The binder covered a largely hydrophobic surface of the pyrophosphatase PpaX from Bacilli, where aromatic and aliphatic side chains on the strands were bordered by helices and loops. All structures and binding outcomes described here were computed by a predictive model, and none was measured.

Target sequence: MTTFIWDLDGTLIDSYEVFLEALSESFANFNRPFDRETVYNFIKGQSVNALLKEQPVPFQEIKEDLTANSTAKNDKIKLMVGAKEVLDWTQKEKIQNFIYTHKGKNAYDLLNQLEISPYFLEIVTSENGFKRKPHPEAINYLLKKYKLKPEETYYIGDRILDIEAAHNSGIQSINFLSAINSQQINKLTDPNC

Starting minibinder, 63 residues: MKEWRFEIYFEIAEEYGIPEPEAYIVAFFLYRLLSEEVEDEDTEESREAARELAREALEDYLQ

Backbone model:
């Protein structure tokens, strides 16, 4: 049985614009310069936590401020164009759907607000306490709990971390980072390309 | 609940040798990528435009 494990931000929800706004506010609160294009490319290629750790400010303090700013903007977040349609199609084709996201508790409220919670058998968030991507712990949890076949399980995301998490778990990945990056990374994970 | 552009994008993805589970996701990304370039009205002209744009996008993606 084919299984999709979905990332949330930038994959099912159109959250990067809103997230970058929240991040800009946190950088301003900590007197840090913010160049949107540089930051966007950094977090697409690495991670938000890596970016925050490079700042000469206490990581925990700026991270908590960012979380608060992001949560305050949840009502601006919309589904990615086509997200509900592809989820409907996966159910018609009897594909199992899961979410694995770094978001915390606010992920549940957001998914309910967007009316897509019923598509997913389980939603794994930071509340589960697993080590973050690219560590395989969260994906391995799902593989074991639901007895998923790794060769029929795909992680769907839009960042390098998503590909690495899939590799570390022994499952495949599907992503659309950019035409060049996605082609290179997908070819590396697909032995037949 | 079929949307006509998903059907076209799925078929084009398969035309380029993308296997079925990946083809669903490629169709989703093509729908998102091309949402402002392909008209919402289902006409023969819109279908031809969607096919041509999808092929162009996949050729760029696969290079």
């Amino acid at each position: 049985m084919t299984t999709f494990i979905w990332d949330l931000d930038g994959t099912l929800i159109d959250s990067y614009e809103v997230f970058l706004e929240a991040l800009s506010e946190s950088f301003a609160n900590f007197n840090r310069p913010f160049d949107r294009e540089t930051v966007y490319n950094f977090i697409k290629g690495q991670s938000v936590n890596a970016l925050l750790k490079e700042q000469p400010v206490p990581f925990q303090e700026i991270k908590e401020d960012l979380t608060a700013n992001s949560t305050a903007k949840n009502d601006k977040i919309k589904l990615m164009v086509g997200a509900k349609e592809v989820l409907d199609w996966t159910q018609k084709e009897k594909i199992q759907n899961f979410i694995y996201t770094h978001k915390g508790k606010n992920a549940y409220d957001l998914l309910n607000q967007l009316e897509i919670s019923p598509y997913f058998l389980e939603i794994v968030t930071s509340e589960n306490g697993f080590k973050r991507k690219p560590h395989p712990e969260a994906i391995n949890y799902l593989l074991k709990k639901y007895k998923l076949k790794p060769e029929e399980t795909y992680y769907i995301g839009d960042r390098i971390l998503d590909i690495e998490a899939a590799h570390n778990s022994g499952i495949q990945s599907i992503n659309f980072l950019s035409a060049i990056n996605s082609q290179q990374i997908n070819k590396l994970t697909d032995p037949n390309c | 609940m079929k949307e006509w552009r998903f059907e076209i994008y799925f078929e084009i993805a398969e035309e380029y040798g993308i296997p079925e589970p990946e083809a669903y996701i490629v169709a989703f990304f093509l729908y998102r990528l091309l949402s402002e370039e392909v008209e919402d009205e289902d006409t023969e002209e819109s279908r031809e435009a969607a096919r041509e744009l999808a092929r162009e996008a996949l050729e760029d993606y696969l290079q």

The binder's second helix supplied most of the starting interface, with help from the first. Each design was made from, and compared with, the parent sequence, meaning the best design up to that point. Residues belong to the binder unless labelled as the target's.

## Design 1: R32L

R32L replaced a second-helix arginine that lay against target M80. The predicted interaction lost strength against the parent sequence, which was retained. Leucine still reached target M80, but Y24 lost contact with target E93 and I95, so the cost may have been indirect.

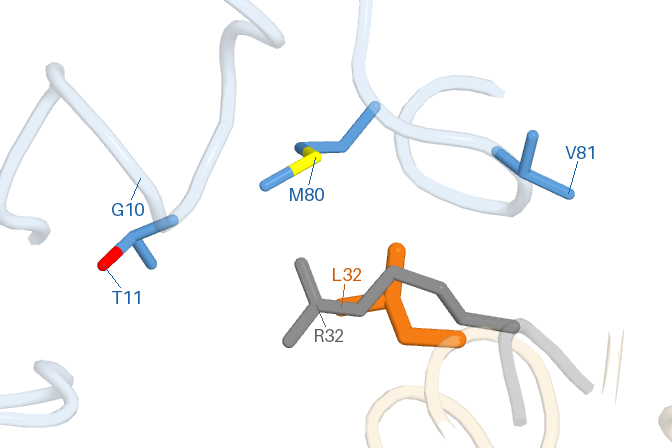
R32L beside target G10, T11, M80 and V81, with the old side chain gray, the new one orange and target residues blue. These views use one predicted model apiece and draw its polar contacts as dashes; a bond that most other predictions lack is treated as absent in the text.

## Design 2: E20N+F28R+L62Q

In the parent sequence, E20 sat near the like-charged target E93, F28 nestled among target W6, G82, A83 and V86, and third-helix L62 had no stable contact. Predicted affinity declined, and the substitutions were discarded. In a shifted pose, N20 met target W89 and Q62 hydrogen-bonded to the backbone of target I180. R28 bonded to the backbone of target G10 and T11 but left the hydrophobic pocket, a plausible though unisolated cause of the decline.

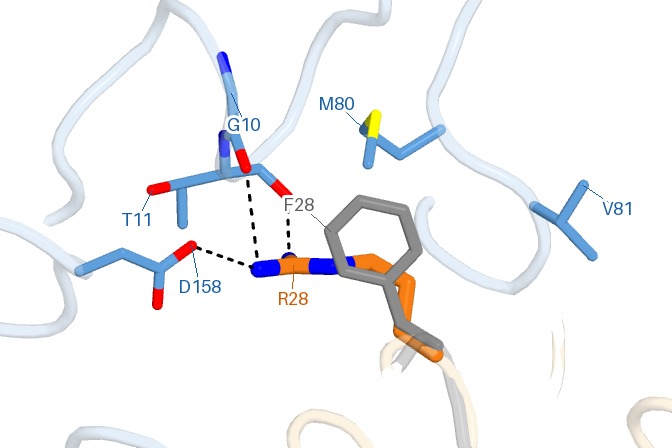
F28R near target G10, T11 and M80, with the old binder superimposed on the new pose.

## Design 3: F6Y+E7L+E20Q+Y61K

On the first helix, F6 touched target E85, V86 and W89, and E7 grazed target W89. E20 neighboured target E93, while Y61 brushed target N175, S182 and Q183. The model suggested that these substitutions would leave binding about unchanged, and they were not kept. Y6 held only target V86, the backbone of K61 bonded to target S182, and L7 and Q20 had no lasting partners. Small gains and losses may have cancelled.

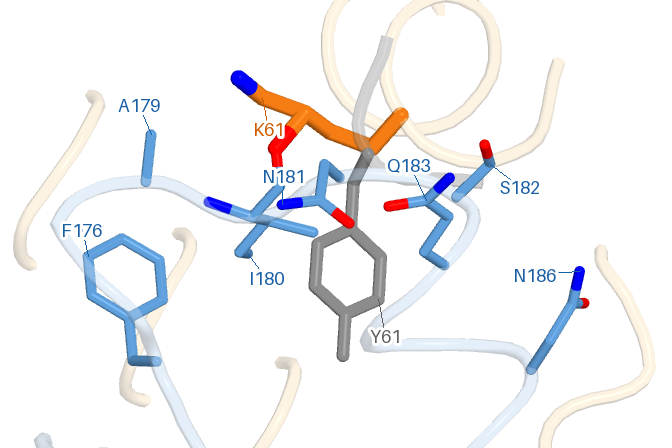
Y61K near target F176, S182 and Q183.

## Design 4: P21R+F29L+R32F+D60N

P21, F29 and R32 rested on target Y154, F176 and M80, respectively, whereas D60 made no stable contact. With these substitutions, the binder was predicted to bind far less tightly, and the parent sequence stood. The variant could not be placed reliably, leaving no contacts from which to assign a cause.

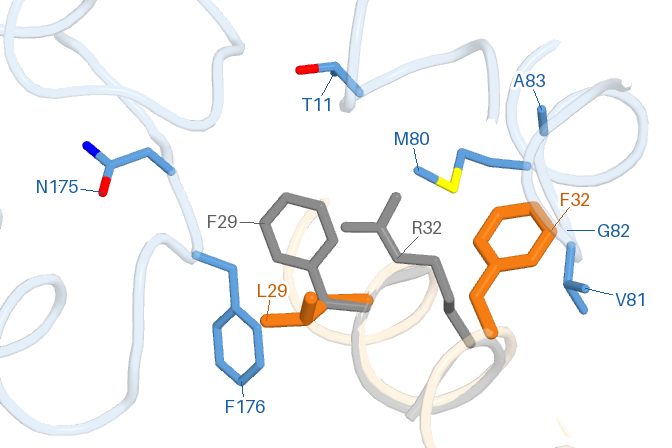
R32F and F29L near target M80 and F176, with the variant superimposed on the parent's pose.

## Design 5: Y24A+F28W+E37Y+E56R

Y24 touched target W89, E93 and I95, hydrogen-bonding to the glutamate, and F28 occupied the pocket beside target W6 and V86. Neither E37 nor E56 engaged the target consistently. The modelled interaction gained strength, and this design became the parent sequence.

In a shifted pose, W28 kept the phenylalanine's partners, added target T11, L12 and M80, and hydrogen-bonded to the backbone of target V81 and G82. A24 retained only target W89, while Y37 and R56 found no steady partners. Tryptophan offers a larger ring and a hydrogen-bond donor, which probably suited a nonpolar pocket edged by backbone, although it was not tested alone.

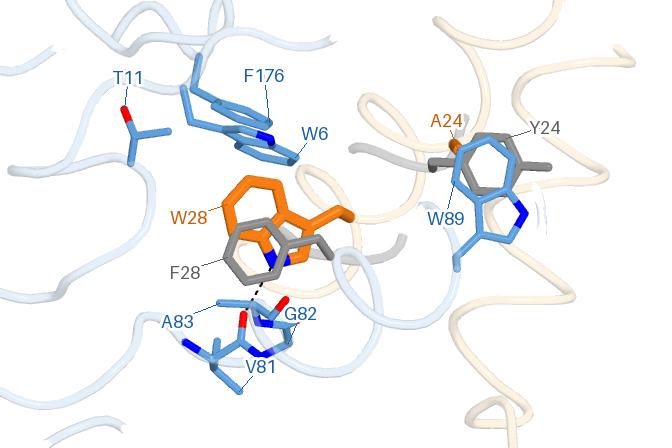
F28W and Y24A with target W6, V81, G82 and W89.

## Design 6: K2R+F10S+E20D+D60S

K2 brushed target K92, F10 leaned on target W89, E20 remained near target E93, and D60 lacked a regular partner. Computed affinity held steady, and the parent sequence was kept. R2 and S10 made no stable contacts, while D20 and S60 only grazed target W89 and I180, respectively. The F10 ring therefore seemed dispensable here.

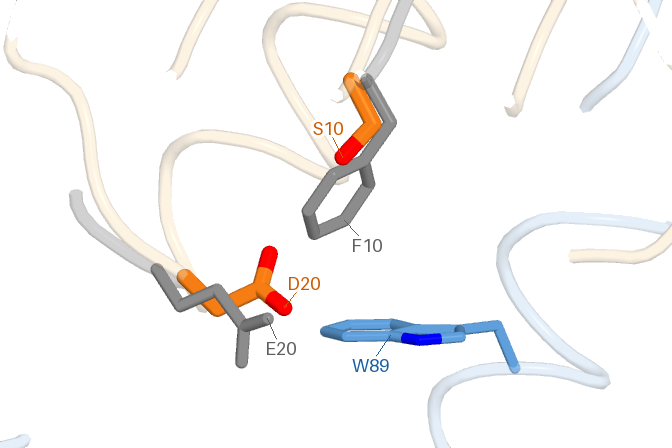
E20D and F10S beside target W89.

## Design 7: R32L

R32L was repeated in a parent sequence whose arginine hydrogen-bonded to the backbone of target G10 and T11 and touched target M80, V81 and F176. Binding was predicted to be compromised, so arginine stayed. Leucine preserved the packing but could not supply the hydrogen bonds, and W28 and Y31 lost contact with target T11 and G82, respectively. Either effect may have mattered in this background.

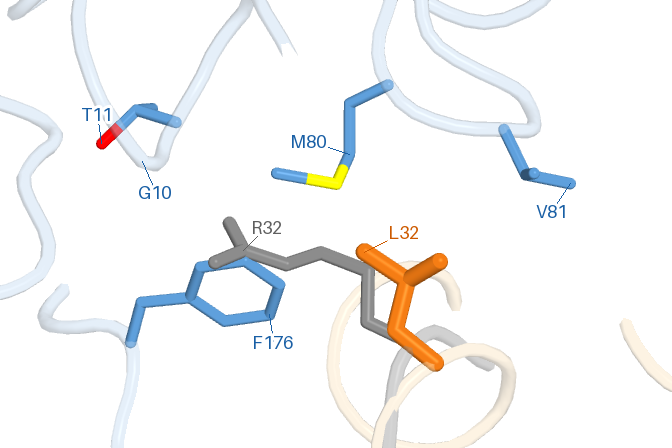
R32L with target G10, T11, M80, V81 and F176.

## Design 8: A24Y+L33V+D60V

A24 touched target W89, L33 touched target I185, and D60 still had no steady contact. With these substitutions, the binder appeared in the model to bind more tightly, and all three were carried forward. The pose shifted: Y24 spanned target V86 and W89, V33 reached target F176 as well as I185, and V60 met target I180. Broader hydrophobic coverage was the likely benefit, though no single substitution could be credited.

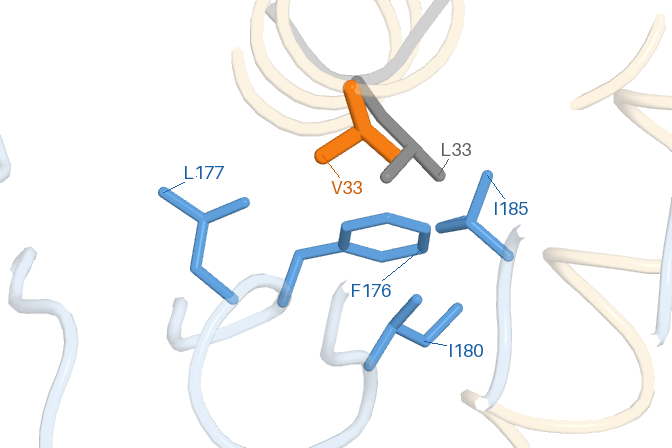
L33V among target F176, L177, I180 and I185.

## Design 9: E22I+L30I+L58M

E22 lay against target I174 and L30 against target F176, which L58 only skimmed. The predicted interaction weakened, and the parent sequence remained. I22 added target Y154, but neither I30 nor M58 held a contact. Isoleucine branches close to the backbone and may have lacked the reach needed at position 30.

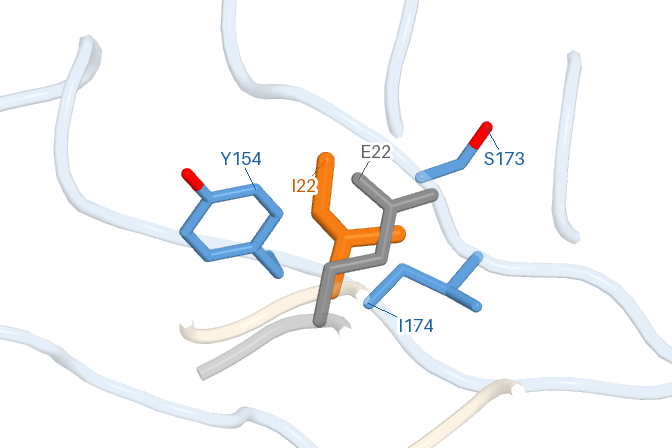
E22I beside target Y154, S173 and I174.

## Design 10: I8V+A13G+I25V+F29L

First-helix I8 and A13 had no stable target contacts. I25 sat among target F4, W6, I156 and I174, and F29 covered target I156, I174 and F176. Predicted affinity fell sharply, and the design was dropped. V25 lost target W6, and L29 kept only target F176. The smaller side chains probably underfilled the centre of the interface, while glycine may also have destabilized the first helix.

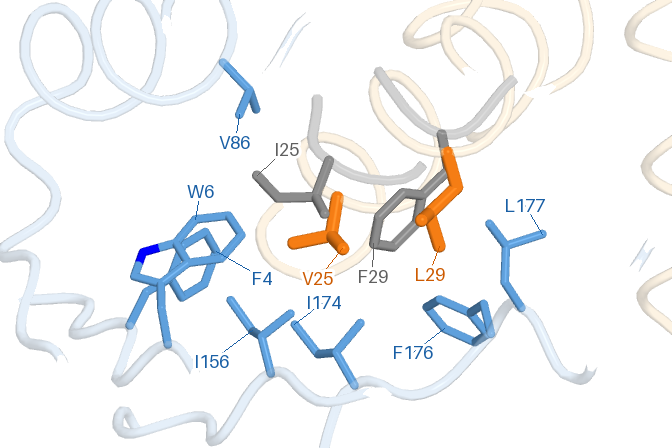
I25V and F29L with target F4, W6, I156, I174 and F176.

## Design 11: L30M

L30M altered a second-helix leucine resting on target F176. The model indicated that binding would improve, and the variant became the parent sequence. Methionine kept the same partner, while Y61 gained contact with target N175. This lone substitution accounted for the gain, perhaps because a longer, flexible, sulfur-containing chain fitted the aromatic ring better.

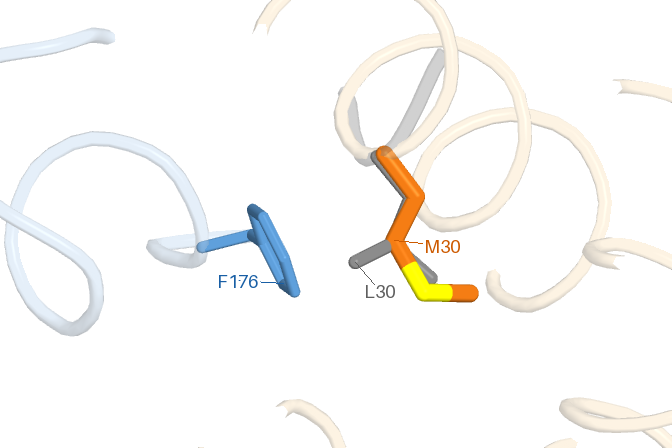
L30M beside target F176.

## Design 12: P21E+V26A+F29Y

P21 touched target T2 and F4, V26 touched target F176, and F29 lay on target I156, F176 and L177. The substituted binder was expected to bind less tightly and was set aside. E21 hydrogen-bonded to target T2 and Y29 to the backbone of target G157, but A26 scarcely reached target F176. The new bonds may not have repaid the lost packing and the cost of burying polar groups.

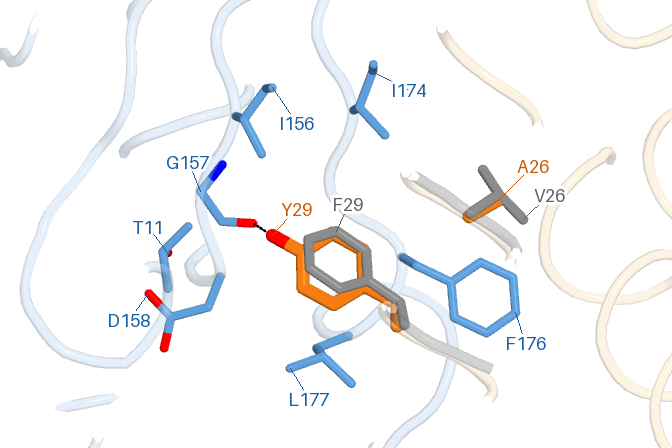
F29Y and V26A near target I156, G157 and F176.

## Design 13: R32L

R32L again replaced an arginine that bonded to the backbone of target G10 and T11 and rested on target M80. The computed interaction roughly kept the strength of the parent sequence, which was retained. Leucine lost the bonds but touched target M80 and V81, and W28 regained target M80. Packing may have compensated, although the contacts did not clearly explain the difference from earlier backgrounds.

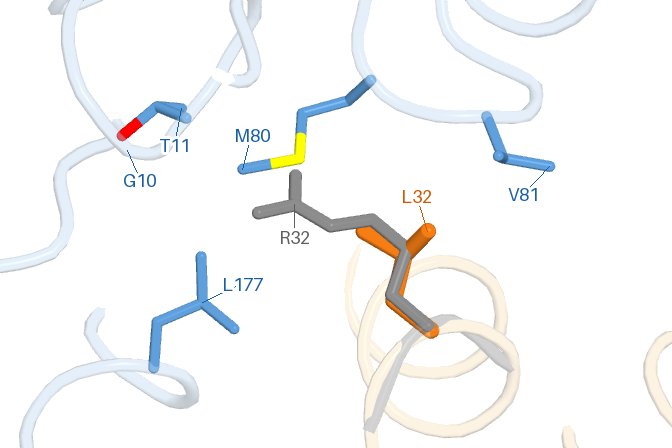
R32L near target G10, T11, M80 and V81.

## Design 14: Y24W+F29W+R32T+R56Y

Y24 covered target V86 and W89, and F29 covered target I156, F176 and L177. R32 bonded to the backbone of target G10 and T11, and R56 to that of target L188. Predicted affinity declined, and none of the substitutions was kept.

W24 held only target W89, W29 moved toward target S178 and I180, T32 lost the backbone bonds, and Y56 bonded instead to target Q184. The bulkier rings may have driven the accompanying shift in pose, in which I25 parted from target W6.

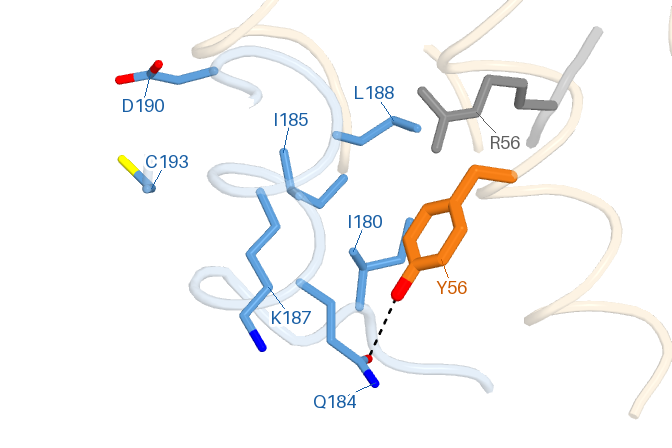
R56Y among target Q184, I185 and L188.

## Design 15: P21R+E22D+W28N

P21 contacted target T2 and F4, and E22 contacted target I174. W28 filled the pocket formed by target W6, G82, A83 and V86. Binding was predicted to be severely compromised, and the parent sequence stood. No dependable binding geometry emerged. Loss of the large ring was a plausible cause, but P21R, shared with design 4, may also have contributed.

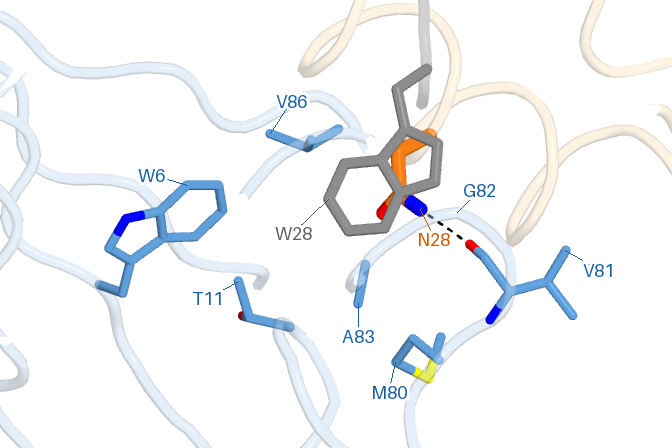
W28N with target W6, V81, G82, A83 and V86.

## The final design and the target's preferences

Design 11 was the best overall, with far better predicted binding than the start. It carried F28W+L30M+L33V+E37Y+E56R+D60V, position 24 having returned to tyrosine.

Final sequence: MKEWRFEIYFEIAEEYGIPEPEAYIVAWFMYRVLSEYVEDEDTEESREAARELARRALEVYLQ

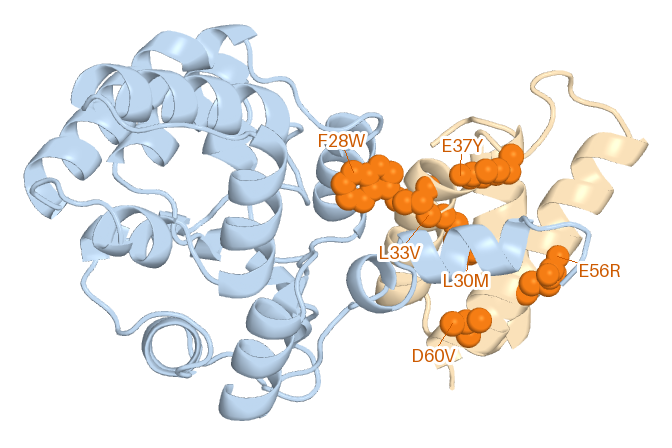
The final complex, with the target pale blue, the binder pale orange and side chains that differ from the start shown as orange spheres.

The predictions favored a broad hydrophobic face on the second helix. At its centre were tryptophan at position 28, in the pocket beside target W6 and V86, isoleucine at 25, over the target's strands, and phenylalanine at 29, against target I156 and F176. Methionine at 30, also on target F176, was the only individually isolated gain. Around this centre, the favored design placed Y24 on target W89, V26 on target F176, V33 and Y37 on target I185, R56 on target L188 and V60 on target I180. Arginine at 32 matched or outperformed leucine in every background tested.

The predictions disfavored designs that shrank positions 25, 26 or 29, put tyrosine or tryptophan at 29 or isoleucine at 30, replaced the ring at 28 with a polar side chain, or introduced a charge at 21. Because those substitutions came in groups, each caution remained an inference.